The target is a UPF0235 protein from Strongyloididae, possibly a single domain of it.

Target sequence: MRRSFLLGMKKNIKNKPLKVKEAPTENQTGPIVKNPDGTIVIKIHATPGAKKNTILEIGDEEIRTQINSPPVDGKANDELISFFRDILDVKKSEIFIDKGLKSRNKLLVVNSPKYDVQTLKVKLYASLEK

Starting nanobody, numbered sequentially along the chain: QVQLQESGGGLVQAGGSLRLSCAASGNPDAFNNAGWYRQAPGKEREFVAAIVPGDHIIYADSVKGRFTISRDNAKNTVYLQMNSLKPEDTAVYYCASETEKYWGQGTQVTVSS

This is the structural model for those sequences.
Amino acid sequence: MRRSFLLGMKKNIKNKPLKVKEAPTENQTGPIVKNPDGTIVIKIHATPGAKKNTILEIGDEEIRTQINSPPVDGKANDELISFFRDILDVKKSEIFIDKGLKSRNKLLVVNSPKYDVQTLKVKLYASLEK
Amino acid sequence: QVQLQESGGGLVQAGGSLRLSCAASGNPDAFNNAGWYRQAPGKEREFVAAIVPGDHIIYADSVKGRFTISRDNAKNTVYLQMNSLKPEDTAVYYCASETEKYWGQGTQVTVSS
């Protein structure tokens, strides 16, 4: 560098330019992403104690969901899994909570040959109220 | 009852373009949730593109940047503009309403090298 050290650069030494990865698909950001093992993760903010199960919003980083269950972790988790299982029409063995069992911020894992990230998105968006 | 009819398929050279149309009759809201799918010989039907509630648009990775889905509500019609076509885009293309509840008859797209 040569030139001034200001660029210290973009706070980066020995710098390659910031590499834009070849078009990471939308699959790599947002509330629905692909795990390295090929399964799909849905990032959910779940609120128990609602009168019905509802996806309120598919946001930039999470899916806001209300669940018709008491605010007891086991029951809320069971109802959340059942709700998404019905929407996605997948088997019990194909969907589970990986992280967030005691948190409202949950990672729901889908391992089904029916879906890739894009087709799973289509299904979830279609479940929003018109 | 909803009926969907695709049109605009045909034979085109690689690198060329086609515009598919899908007209719906019987329900003016048929395309609140609309999609295009395709099936090549000997393969399973695969997702191509969709317009979903909130006017979000979703594309399969294989067609991003080349295909554009659009909707004309006044004509109750969904379109698929296909540019930079490749031989691997050869398939029967189907439009679908309400997330695969209703399907059209299909239109053949053949891309020659």

Every structure and binding outcome described here was computed, and none was measured.

The first replacement was Asn33→Val, in the binder's CDR1, where the asparagine only grazed the target's Ala126. Modelled in complex with the target, the variant was seemingly a stronger binder, and it became the working design. Valine rested against Ala126 in a shifted pose, although the binder's Pro53 lost its contact with that residue. A compact hydrocarbon probably suited the alanine's methyl group better than a polar amide did.

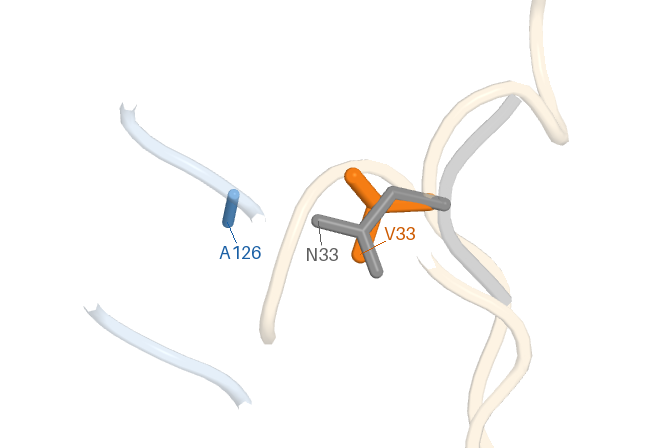
Asn33→Val beside the target's Ala126, with the old side chain in gray, the new one in orange and target residues in blue. The close-ups each come from a single predicted structure, whose polar contacts are dashed; the text goes by what most predictions agree on, which may be fewer bonds.

Ile58→Phe altered a CDR2 residue that lay against Gln118, Lys121 and Val122 on a target helix. The binder bearing it was predicted to stick less well than the working design, so isoleucine stayed. Phenylalanine met the same three residues, but the pose moved, perhaps to accommodate its broad, rigid ring.

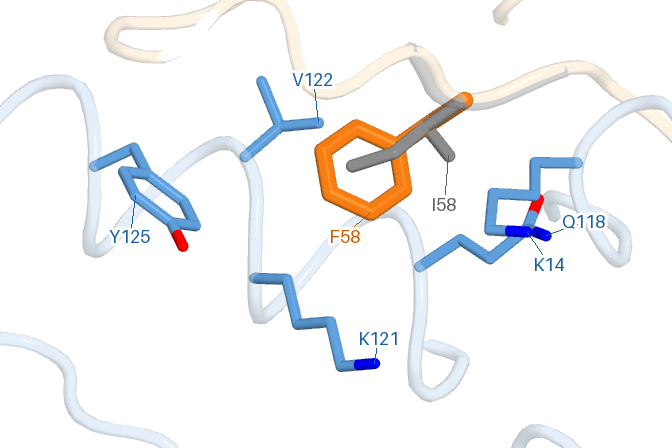
Ile58→Phe with the target's Lys14, Gln118, Lys121, Val122 and Tyr125, the old binder laid onto the new pose.

His56→Lys, also in CDR2, replaced a ring that only brushed the target's Tyr125. The predicted strength of binding grew, and the lysine joined Val33 in the working design. In an adjusted pose it lightly touched the target's Ile58, Asp60 and Tyr125. A long, positively charged side chain may have benefited from approaching Asp60, though no salt bridge appeared.

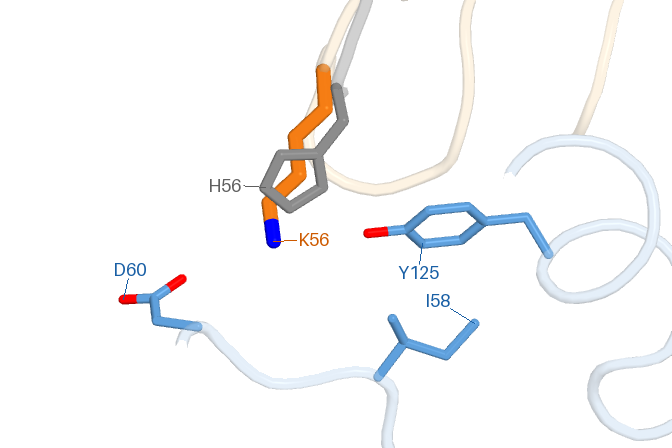
His56→Lys with the target's Ile58, Asp60 and Tyr125, the old binder laid onto the new pose.

Glu98→Asp shortened a CDR3 side chain that leaned on the target's Val122. This variant was predicted to bind worse and was set aside. Aspartate held no lasting contact, and as the binder moved, its Val33 left Tyr125, while its Val52 gained Val122 and its Lys56 settled against Tyr125. With the charge unchanged, the likely cost was the shorter reach.

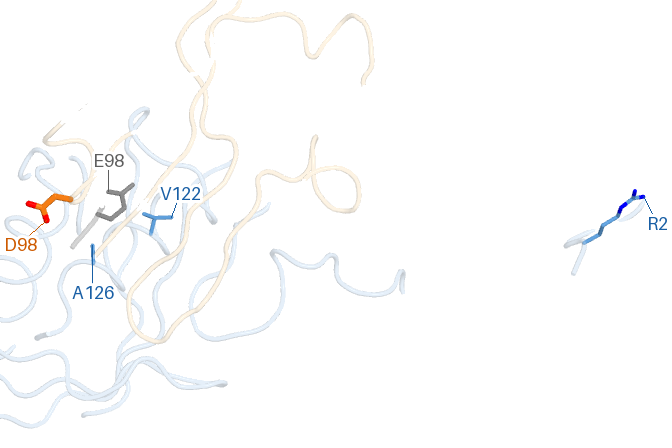
Glu98→Asp with the target's Arg2, Val122 and Ala126.

Val52→Glu/Lys56→Gly/Ile58→Met changed three CDR2 residues together. Val52 had rested on the target's Tyr125, Lys56 had skimmed its Ile58, Asp60 and Tyr125, and the binder's Ile58 had covered Gln118, Lys121 and Val122. In the model this was seemingly a far weaker binder, and it was dropped. It could not be placed reliably on the target. Putting a charge into a nonpolar contact, removing the lysine side chain and loosening the fit at position 58 could each have contributed.

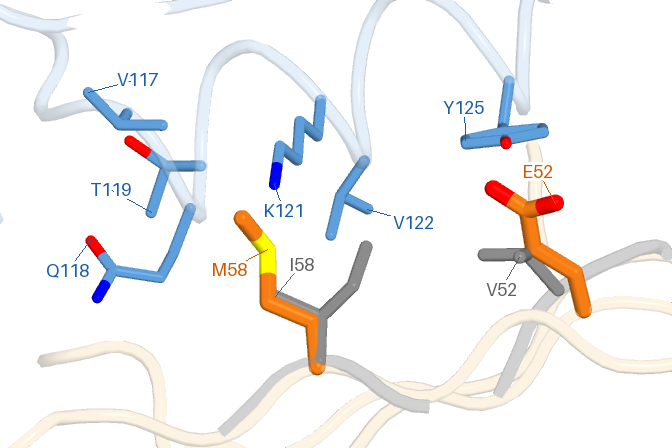
Ile58→Met and Val52→Glu laid onto the earlier design's pose, with the target's Val117, Gln118, Thr119, Lys121, Val122 and Tyr125.

Ala50→Met enlarged a CDR2 residue whose methyl group touched the target's Val122. The binder carrying it was expected to hold the target far less well than the working design, which kept its alanine. Again no dependable arrangement of the complex emerged. The space against Val122 was probably too tight for methionine.

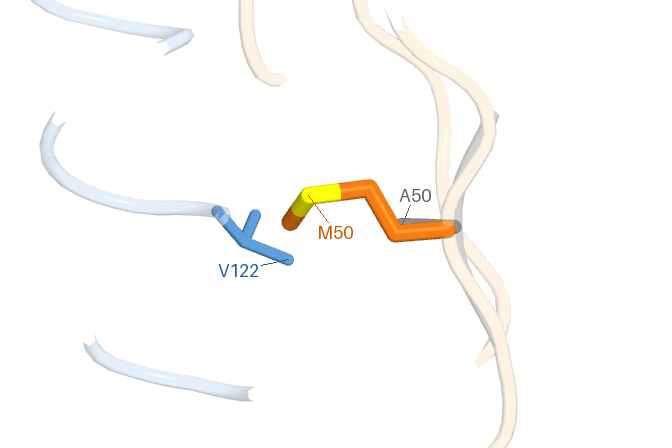
Ala50→Met laid onto the earlier design's pose, beside the target's Val122.

Val33→Tyr returned to CDR1, where the valine now lay against both Tyr125 and Ala126 of the target. Computed binding strength shrank sharply, and valine was retained. Tyrosine met Val122 instead, and the binder shifted. Its Lys56 and Thr99 gained contacts with Tyr125 and Ala126, respectively, but its framework residues Phe47 and Asp61 both lost Gln118, and its Glu98 lost Val122. The large ring appeared to lever the binder away from established contacts.

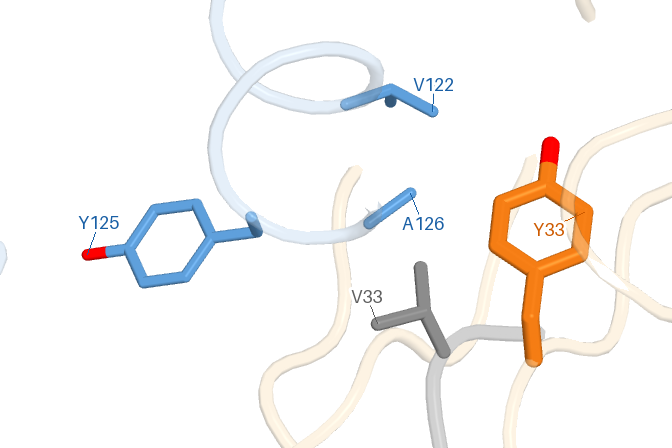
Val33→Tyr with the target's Val122, Tyr125 and Ala126.

Glu98→Arg reversed the charge of the CDR3 residue that touched the target's Val122. The variant was predicted to bind much worse and was not kept. Arginine found no stable partner. In the altered pose the binder's Pro53 reached Glu129 and its Lys56 pressed on Tyr125, while its Val33 left that tyrosine. A positive charge was plausibly unwelcome near the target's Arg2 and Lys123.

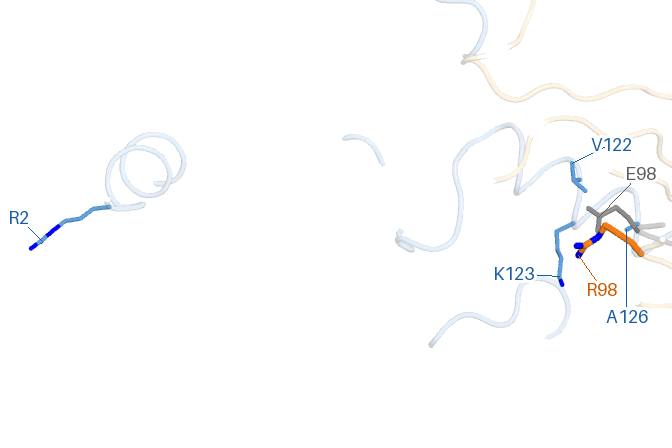
Glu98→Arg with the target's Arg2, Val122, Lys123 and Ala126.

Val52→Leu added one carbon to a CDR2 side chain seated on the target's Tyr125. The modelled variant was seemingly a weaker binder, so valine remained. Leucine preserved that contact, but the pose changed. The binder's Ile58 lost Val122, and its Asp61 lost a hydrogen bond to Gln118, which bonded to the backbone of the binder's Tyr59 instead. The extra length probably disturbed a close fit.

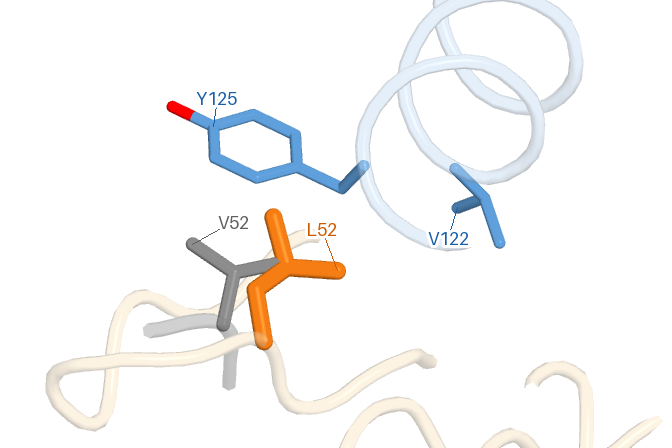
Val52→Leu with the target's Val122 and Tyr125.

Val52→Thr exchanged one methyl of the same valine, still against the target's Tyr125, for a hydroxyl. The binder bearing it was predicted to stick worse than the working design and was discarded. Threonine touched Tyr125 too, with no other change in contacts. Since the two side chains have nearly the same shape, the result suggested a preference for a wholly nonpolar surface.

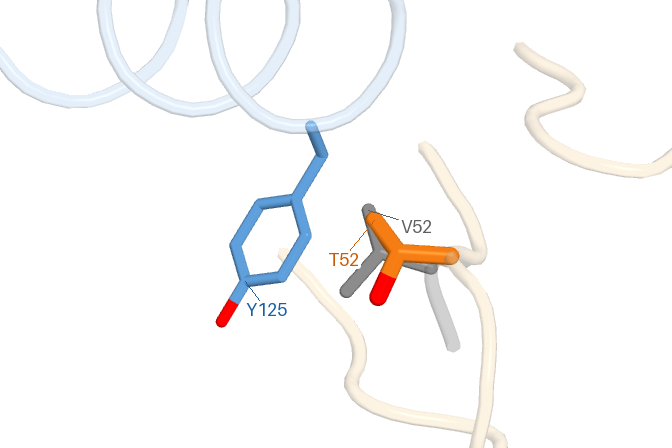
Val52→Thr beside the target's Tyr125.

Lys56→Ile removed the charge from the CDR2 residue that lightly touched the target's Ile58, Asp60 and Tyr125. The predicted strength of binding fell, and lysine stayed. In a shifted pose, isoleucine made firmer contact with Tyr125 but no longer reached the other two. As with histidine, the shorter side chain may have missed a favorable approach to Asp60.

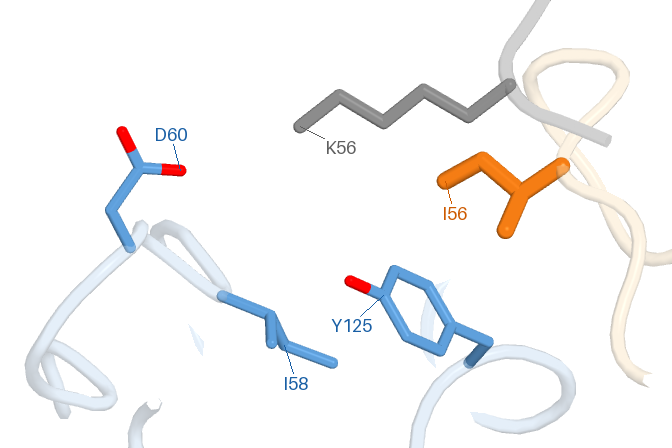
Lys56→Ile with the target's Ile58, Asp60 and Tyr125.

Glu98→Ile offered the target's Val122 a hydrocarbon in place of the glutamate that had touched it. This variant was computed to bind worse and was not carried forward. Isoleucine kept the contact and the binder's Lys56 gained a hydrogen bond to Tyr125, but its Phe47 lost Gln118. All three replacements of Glu98 had relieved a close approach of like charges, between the binder's Lys101 and the target's Lys123, without a predicted net gain. Glutamate perhaps prevailed by combining reach with negative charge.

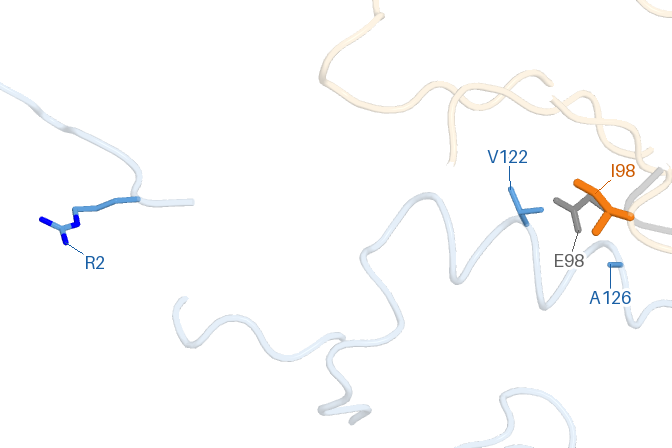
Glu98→Ile with the target's Arg2, Val122 and Ala126.

Ile58→Ser put a small polar residue where the binder's isoleucine spanned the target's Gln118, Lys121 and Val122. When modelled, the variant was seemingly a much weaker binder, and it was abandoned. Its position on the target was too uncertain to reveal contacts. Taken with the phenylalanine result, this suggested a need for nonpolar bulk of moderate size.

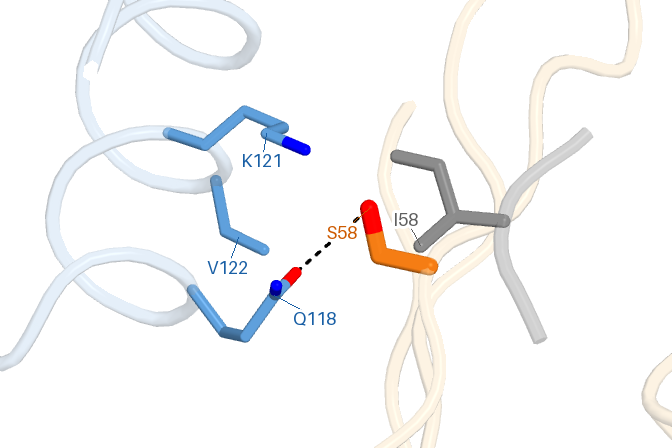
Ile58→Ser with the target's Gln118, Lys121 and Val122.

Gly54→Arg/Tyr59→Phe/Thr99→Tyr combined two replacements in CDR2 with one in CDR3. Neither Gly54 nor Thr99 had a persistent contact in the working design, and Tyr59 merely grazed the target's Gln118. The binder bearing all three was predicted to stick better and became the working design. Arg54 lay against the target's Leu128 and hydrogen-bonded to the backbone of Glu129, Tyr99 covered Val122 and Lys123, and Phe59 still only grazed Gln118.

As the pose shifted, the binder's Val52, Pro53 and Lys56 gained contacts with Val122, Ala126 and Tyr125, respectively. Its Val33 left Tyr125, its Glu98 left Val122, and its Lys101 drew away from Lys123. The broader interface probably helped, although this variant could not separate the three contributions.

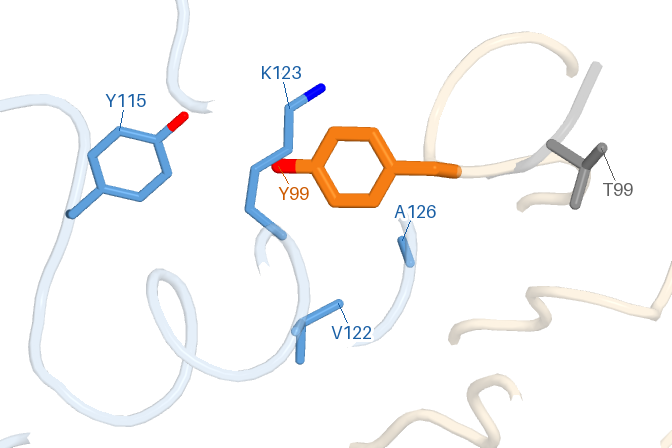
Thr99→Tyr with the target's Tyr115, Val122, Lys123 and Ala126, the old binder laid onto the new pose.

Tyr99→Met replaced the CDR3 ring now lying across the target's Val122 and Lys123. Predicted binding strength dropped steeply, and tyrosine was kept. Methionine touched Ala126 in place of those two residues. This single replacement showed that Tyr99 mattered in the model, probably because a broad ring could cover both the valine and the hydrocarbon stem of the lysine.

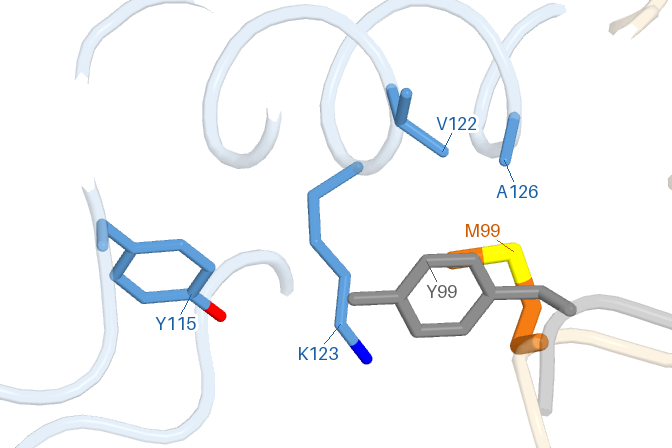
Tyr99→Met with the target's Tyr115, Val122, Lys123 and Ala126.

Ala50→Gly removed the CDR2 methyl group that touched the target's Val122. The variant was predicted to bind worse, and alanine remained. Glycine made no consistent contact. Together with methionine, it pointed to a small space that one methyl group filled well.

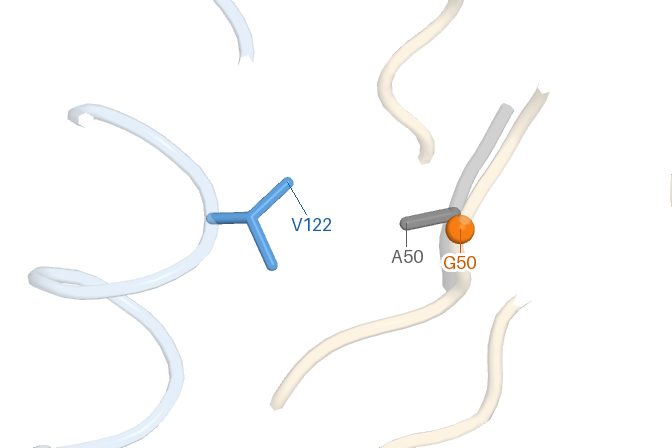
Ala50→Gly beside the target's Val122.

The best design overall carried Asn33→Val/Gly54→Arg/His56→Lys/Tyr59→Phe/Thr99→Tyr. It was predicted to bind far better than the starting nanobody, and its interface was modelled with confidence.

Final sequence: QVQLQESGGGLVQAGGSLRLSCAASGNPDAFNVAGWYRQAPGKEREFVAAIVPRDKIIFADSVKGRFTISRDNAKNTVYLQMNSLKPEDTAVYYCASEYEKYWGQGTQVTVSS

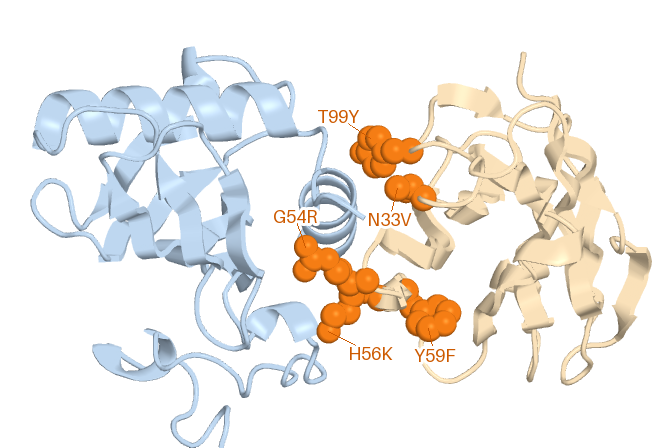
The whole final complex, with the target in pale blue, the binder in pale orange and side chains that differ from the start as orange spheres.

The predictions favored a binder fitted closely to the target's helix from Gln118 to Ala126, centered on Val122 and Tyr125. On the binder, this meant alanine at 50, valine at 33 and 52, isoleucine at 58 and tyrosine at 99, supported by Phe47 and Pro53. Lysine was preferred at 56, and glutamate at 98, although the latter was tested only before it lost its contact. Polar contacts framed this core. The binder's Arg54 bonded to the backbone of Glu129 and its Asp61 to Asn27 and Gln118, while its Asp29 and Lys64 formed salt bridges with Lys130 and Glu26, respectively. None of these four was tested alone.

The predictions disfavored extra bulk at binder positions 33, 50, 52 and 58, polar side chains at 52 and 58, a positive charge at 98, and loss of the methyl at 50 or the ring at 99. In these models, nonpolar character alone was not enough, and each core side chain also had to match the space available.